Side-chain substitutions in a minibinder against a bacterial BFD-like domain

A phenylalanine stands out from the strands of the binding site on the target, a bacterial BFD-like [2Fe-2S]-binding domain-containing protein. The starting design, a 73-residue minibinder, lays its first helix across this site and pairs its second strand with a target strand. All structures and outcomes described here are model predictions, and none has been checked by experiment.

Target sequence: MEQSIQNLNPPNWQACVTTIKCDLIDDFVSIMVKKDWSSKCTWYDSYKAPTLNSKKKIKPDRSTKKRIGLCQGPLCSYVINYREKLINETKGTSN

Starting design: NEEEEEEEETLRLIWRRLLRIWNLIRKVRAEKSEEGIKEVVEEIRRIARSLNASLIIDVEDGEITYEFIIPAP

Each variant is made from, and compared with, the incumbent, meaning the best design so far. Substitutions always refer to the binder.

The first variant is Y66→V, on the second strand. The tyrosine rests against target V17, hydrogen bonds to target S30 and pairs through its backbone with target T19. The variant scores level with the starting design, which remains the incumbent. Valine keeps only the backbone pairing, while binder L18 gains contact with target S30 and T42, possibly offsetting the missing ring.

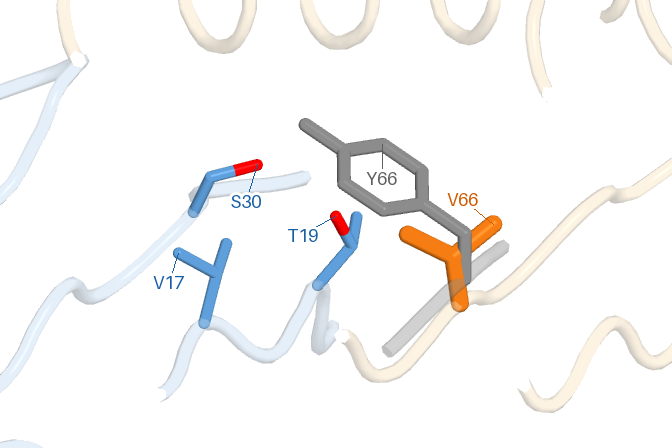
Y66→V near target V17, T19 and S30, with the old side chain in gray, the new one in orange and target residues in blue. Dashes in these pictures mark polar contacts in a single prediction; the text follows the consensus of the predictions, so the two can differ.

E7→Q + L19→M alters the first helix, where E7 forms a salt bridge with target K35 and L19 touches target T42. The modelled interaction is essentially unchanged, and neither substitution is kept. Glutamine hydrogen bonds to target Q14 and K35, perhaps standing in for the salt bridge. Methionine retains T42 and reaches target D45, which binder W15 no longer lies against.

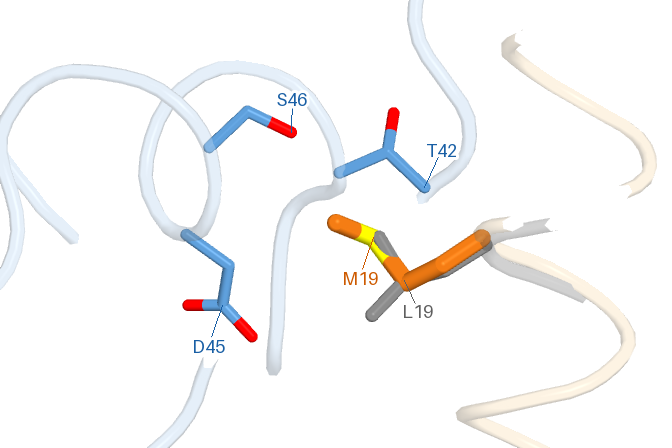
L19→M with target T42, D45 and S46.

In I47→V + F68→M, the isoleucine belongs to the second helix and has no lasting contact with the target. F68, on the second strand, meets target V17 with both its backbone and its ring. This variant is predicted to bind more tightly and becomes the incumbent. V47 stays clear of the target, and M68 preserves the backbone pairing but loses the side-chain contact. The contacts do not explain the gain. A better fit within the binder is conceivable, but neither substitution can be credited alone.

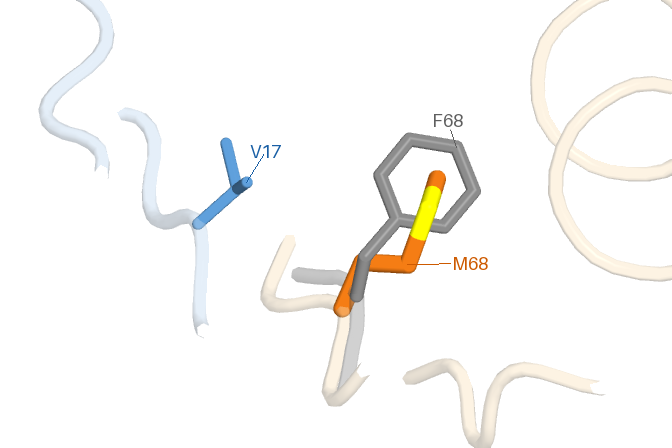
F68→M beside target V17.

E2→P replaces a glutamate at the start of the first helix that has no steady target partner. The score does not separate the variant from the incumbent, so E2 stays. Proline also makes no contact, and a helix generally accommodates it in the first turn.

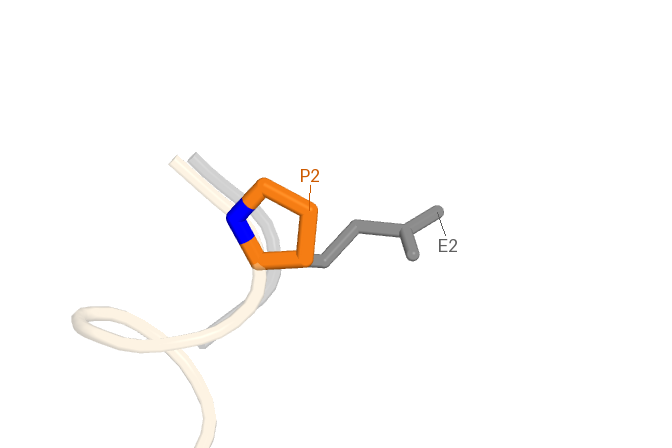
E2→P, with no target residue close enough to be drawn.

L19→M is next examined alone, again replacing the leucine that lies against target T42. Predicted binding is about the same, and the leucine is retained. Methionine touches the same threonine, suggesting that the two nonpolar side chains are interchangeable here.

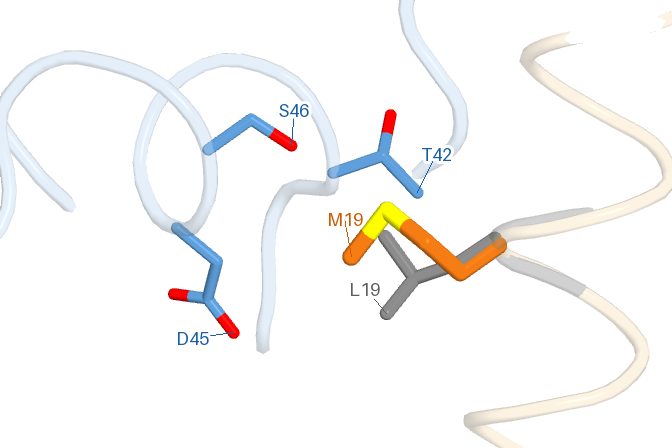
L19→M as a single substitution, with target T42, D45 and S46.

A72→E + P73→G changes the C-terminal tail. A72 only grazes target N12, W13 and Q14, and P73 just brushes that glutamine. The result is a tie with the incumbent, and the pair is dropped. E72 leans on target W13 and forms a salt bridge with target K35, while G73 remains marginal. An ion pair on a presumably mobile, solvent-exposed tail may be worth little.

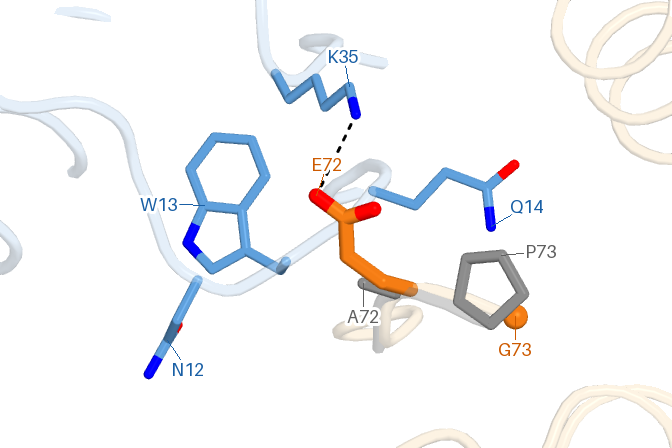
A72→E + P73→G with target N12, W13, Q14 and K35.

E3→S removes a charge near the N-terminus, at a position with no persistent target contact. The variant scores on a par with the incumbent and is not adopted. Serine finds no partner either, consistent with a position outside the interface.

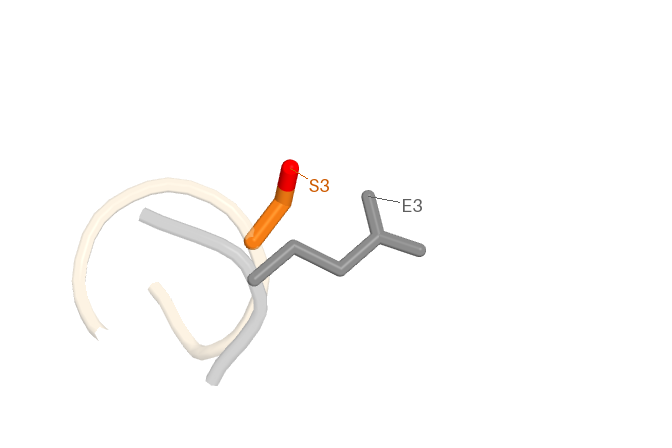
E3→S, which has no target residue near enough to show.

R26→K + P73→A combines a helix position with the last residue of the tail. R26 lies against target D27 and Y47, forming a salt bridge with the former and a hydrogen bond with the latter, while P73 skims target Q14. No appreciable change in binding is predicted, and the incumbent stands. Lysine keeps only the bond to Y47, and alanine hardly reaches Q14. Binder R29 takes over the salt bridge to D27, which may cover for the lost arginine.

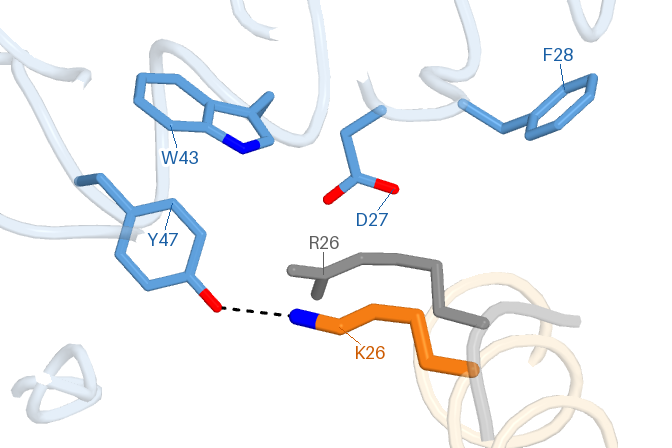
R26→K with target D27, F28, W43 and Y47.

E67→F falls on the second strand, where the glutamate hydrogen bonds to target Y82 and forms a salt bridge with target K85. The modelled interaction gets much weaker, and the substitution is rejected. Phenylalanine contacts target V17 but can make neither polar bond. Nearby, binder T65 loses its packing with target T19 and F28, and binder Y66 its packing with V17. The likely cost is the loss of a carboxylate well matched to a hydroxyl and an amine, compounded by a less snug strand.

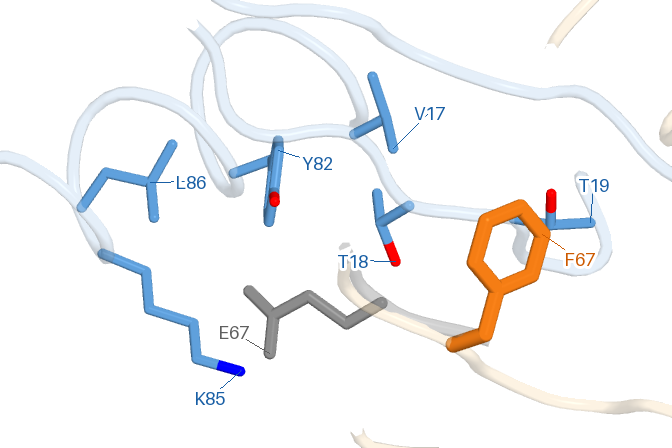
E67→F with target V17, T18, T19, Y82, K85 and L86.

T10→R lengthens a side chain on the first helix that has no stable contact with the target. The variant is expected to bind about as well as the incumbent and is set aside. Arginine hydrogen bonds to target Q14, but the backbone of binder P71 loses its bond to the same glutamine, so the exchange may simply cancel out.

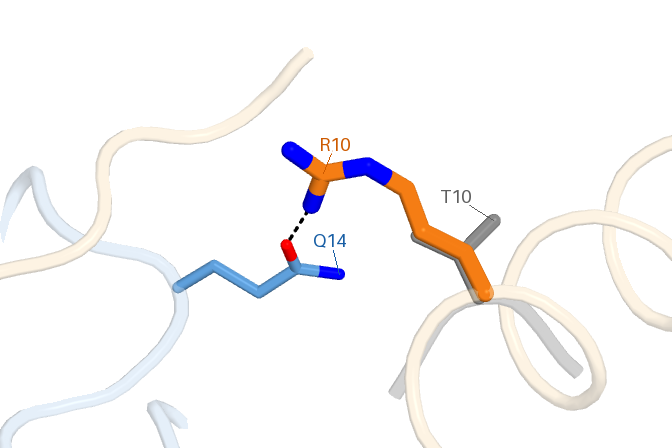
T10→R next to target Q14.

L19→Q + Y66→F makes one position more polar and the other less so. L19 touches target T42, while Y66 lies over target V17 and T19 and pairs with the T19 backbone. The two designs are comparable by the score, leaving the incumbent in place. Glutamine makes only glancing contact with T42, and binder W22 loses its hydrogen bond to that residue. F66 preserves the tyrosine's contacts and adds a backbone bond to target T18. Unless opposing effects cancel, both the leucine and the tyrosine hydroxyl appear dispensable.

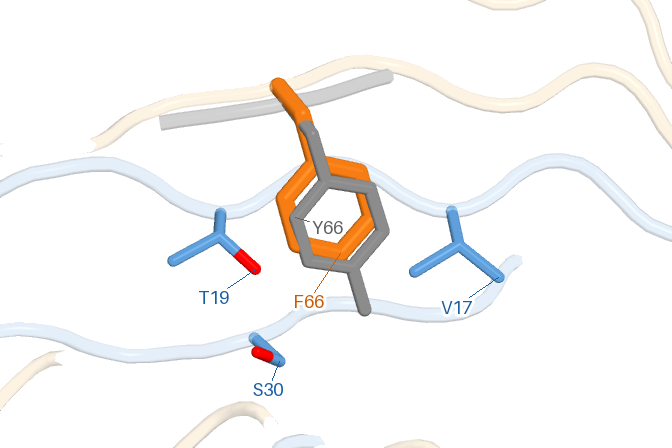
Y66→F with target V17, T19 and S30.

R29→Y lies further along the first helix. The arginine touches target F28 and sits close to the like charge of target K21. The variant scores above the incumbent and replaces it. Tyrosine keeps the F28 contact without the positive charge, and binder W22, I25 and R26 now also close around that ring, although binder T65 leaves it. Relief of charge repulsion and fuller burial of the phenylalanine probably both contribute.

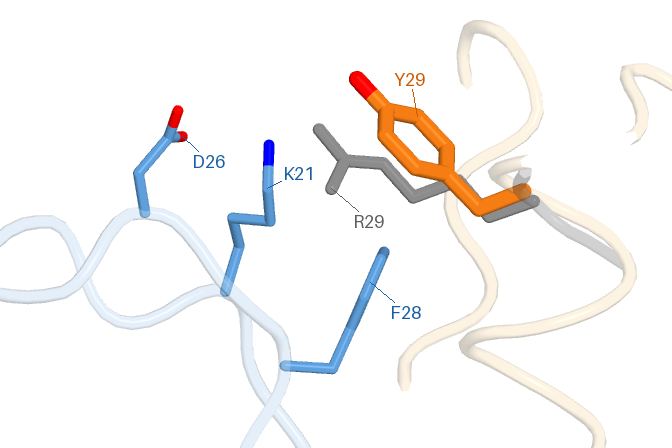
R29→Y with target K21, D26 and F28.

N23→D introduces a negative charge on the same helix, where the asparagine just reaches target I58. The modelled interaction is neither stronger nor weaker, and N23 is retained. Aspartate has no steady target contact, and the original one was probably too slight to matter.

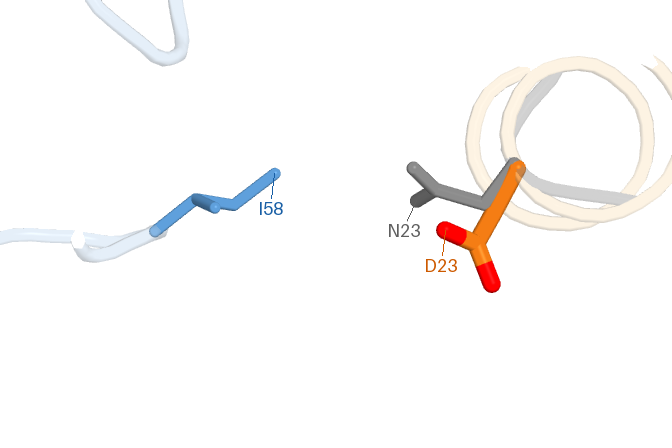
N23→D near target I58.

W15→E + W22→H replaces two tryptophans of the first helix. W15 covers target M32, K40, C41 and T42. W22 nestles among target F28, V29, T42, W43, S46, Y47 and I58, hydrogen bonding to T42 and the F28 backbone. This variant is expected to be a far weaker binder and is discarded. E15 still touches M32 and K40 and forms salt bridges with target K34 and K40, but histidine retains only V29 and W43, without either hydrogen bond. The new ion pairs apparently cannot replace the surface buried by the large rings, though the loss cannot be apportioned between the two positions.

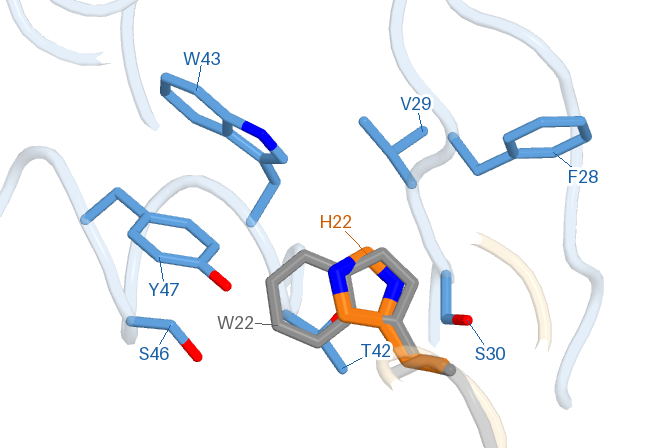
W22→H with target F28, V29, S30, T42, W43, S46 and Y47.

L11→K + Y66→F involves a leucine on the first helix that rests against target Q14 and K34. Y66 covers target V17 and T19 and hydrogen bonds to the latter. The variant is inferior by the score and is not carried forward. K11 loses Q14 but still touches K34, while F66 keeps the packing and backbone pairing, losing a further bond to T19 and gaining one to target T18. Because F66 was tolerated alongside Q19, suspicion falls on placing a lysine against a target lysine, although no variant isolates that substitution.

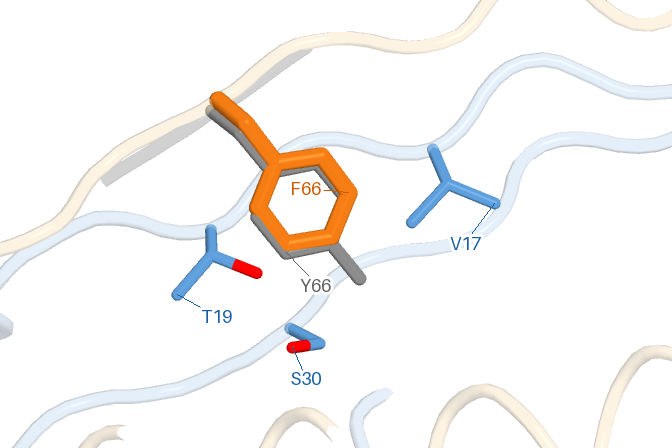
Y66→F, from the variant also carrying L11→K, with target V17, T19 and S30.

I70→W enlarges a residue near the end of the second strand, which meets target Q14 and A15 through both backbone pairing and side-chain packing. The variant is predicted to bind more weakly, so the isoleucine stays. Tryptophan keeps those contacts and extends to target V17 and M32, while binder P71 loses its backbone bond to Q14. That bond also disappeared with T10→R at no net cost, so the contacts give no clear explanation. The bulky ring may crowd a space better suited to a compact, β-branched side chain.

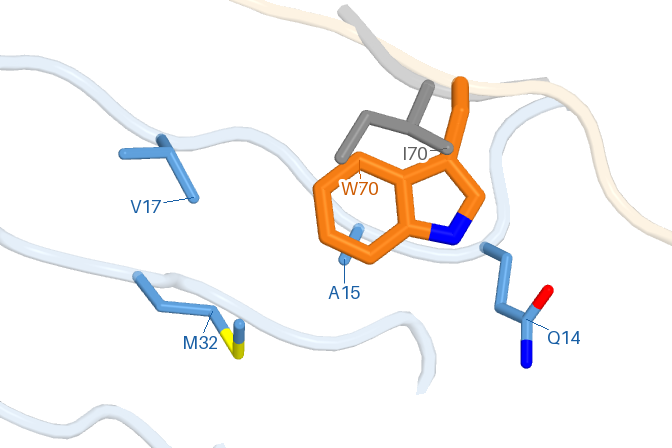
I70→W with target Q14, A15, V17 and M32.

The best design overall carries R29→Y + I47→V + F68→M. It scores above the starting design, and its interface is predicted with confidence.

Final design: NEEEEEEEETLRLIWRRLLRIWNLIRKVYAEKSEEGIKEVVEEIRRVARSLNASLIIDVEDGEITYEMIIPAP

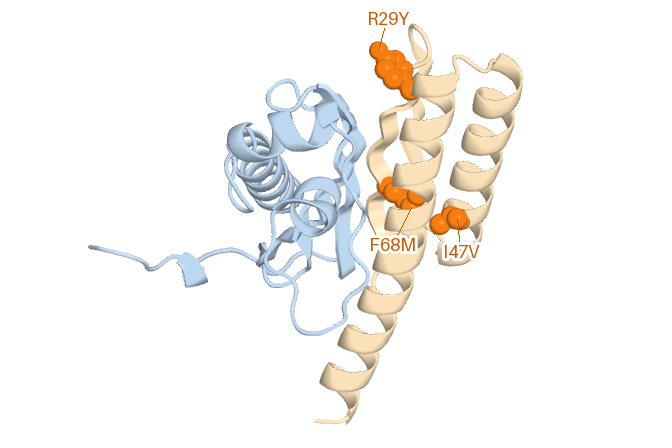
The whole final complex, with the target in pale blue, the binder in pale orange and side chains that differ from the start as orange spheres.

Against this target, the predictions favor a binder strand that pairs with the backbone of target Q14, A15, V17 and T19. On that strand, they favor glutamate at binder position 67, facing target Y82 and K85, and isoleucine over tryptophan at position 70. Methionine at 68 is favored only as tested, together with valine at 47. On the helix, they favor keeping the tryptophan pair, with binder W15 over target M32 and K40 to T42, and binder W22 beside target V29, T42 and W43. An uncharged aromatic residue at binder position 29 suits target F28, and leucine at 11 appears to suit target Q14 and K34.

Binder positions 19 and 66 tolerate the alternatives tried, and added polar contacts at the periphery bring no predicted gain. The predictions argue against shrinking both tryptophans, replacing the glutamate at 67 with a nonpolar ring, or adding bulk at 70. More tentatively, they disfavor positive charge next to target K21 or K34.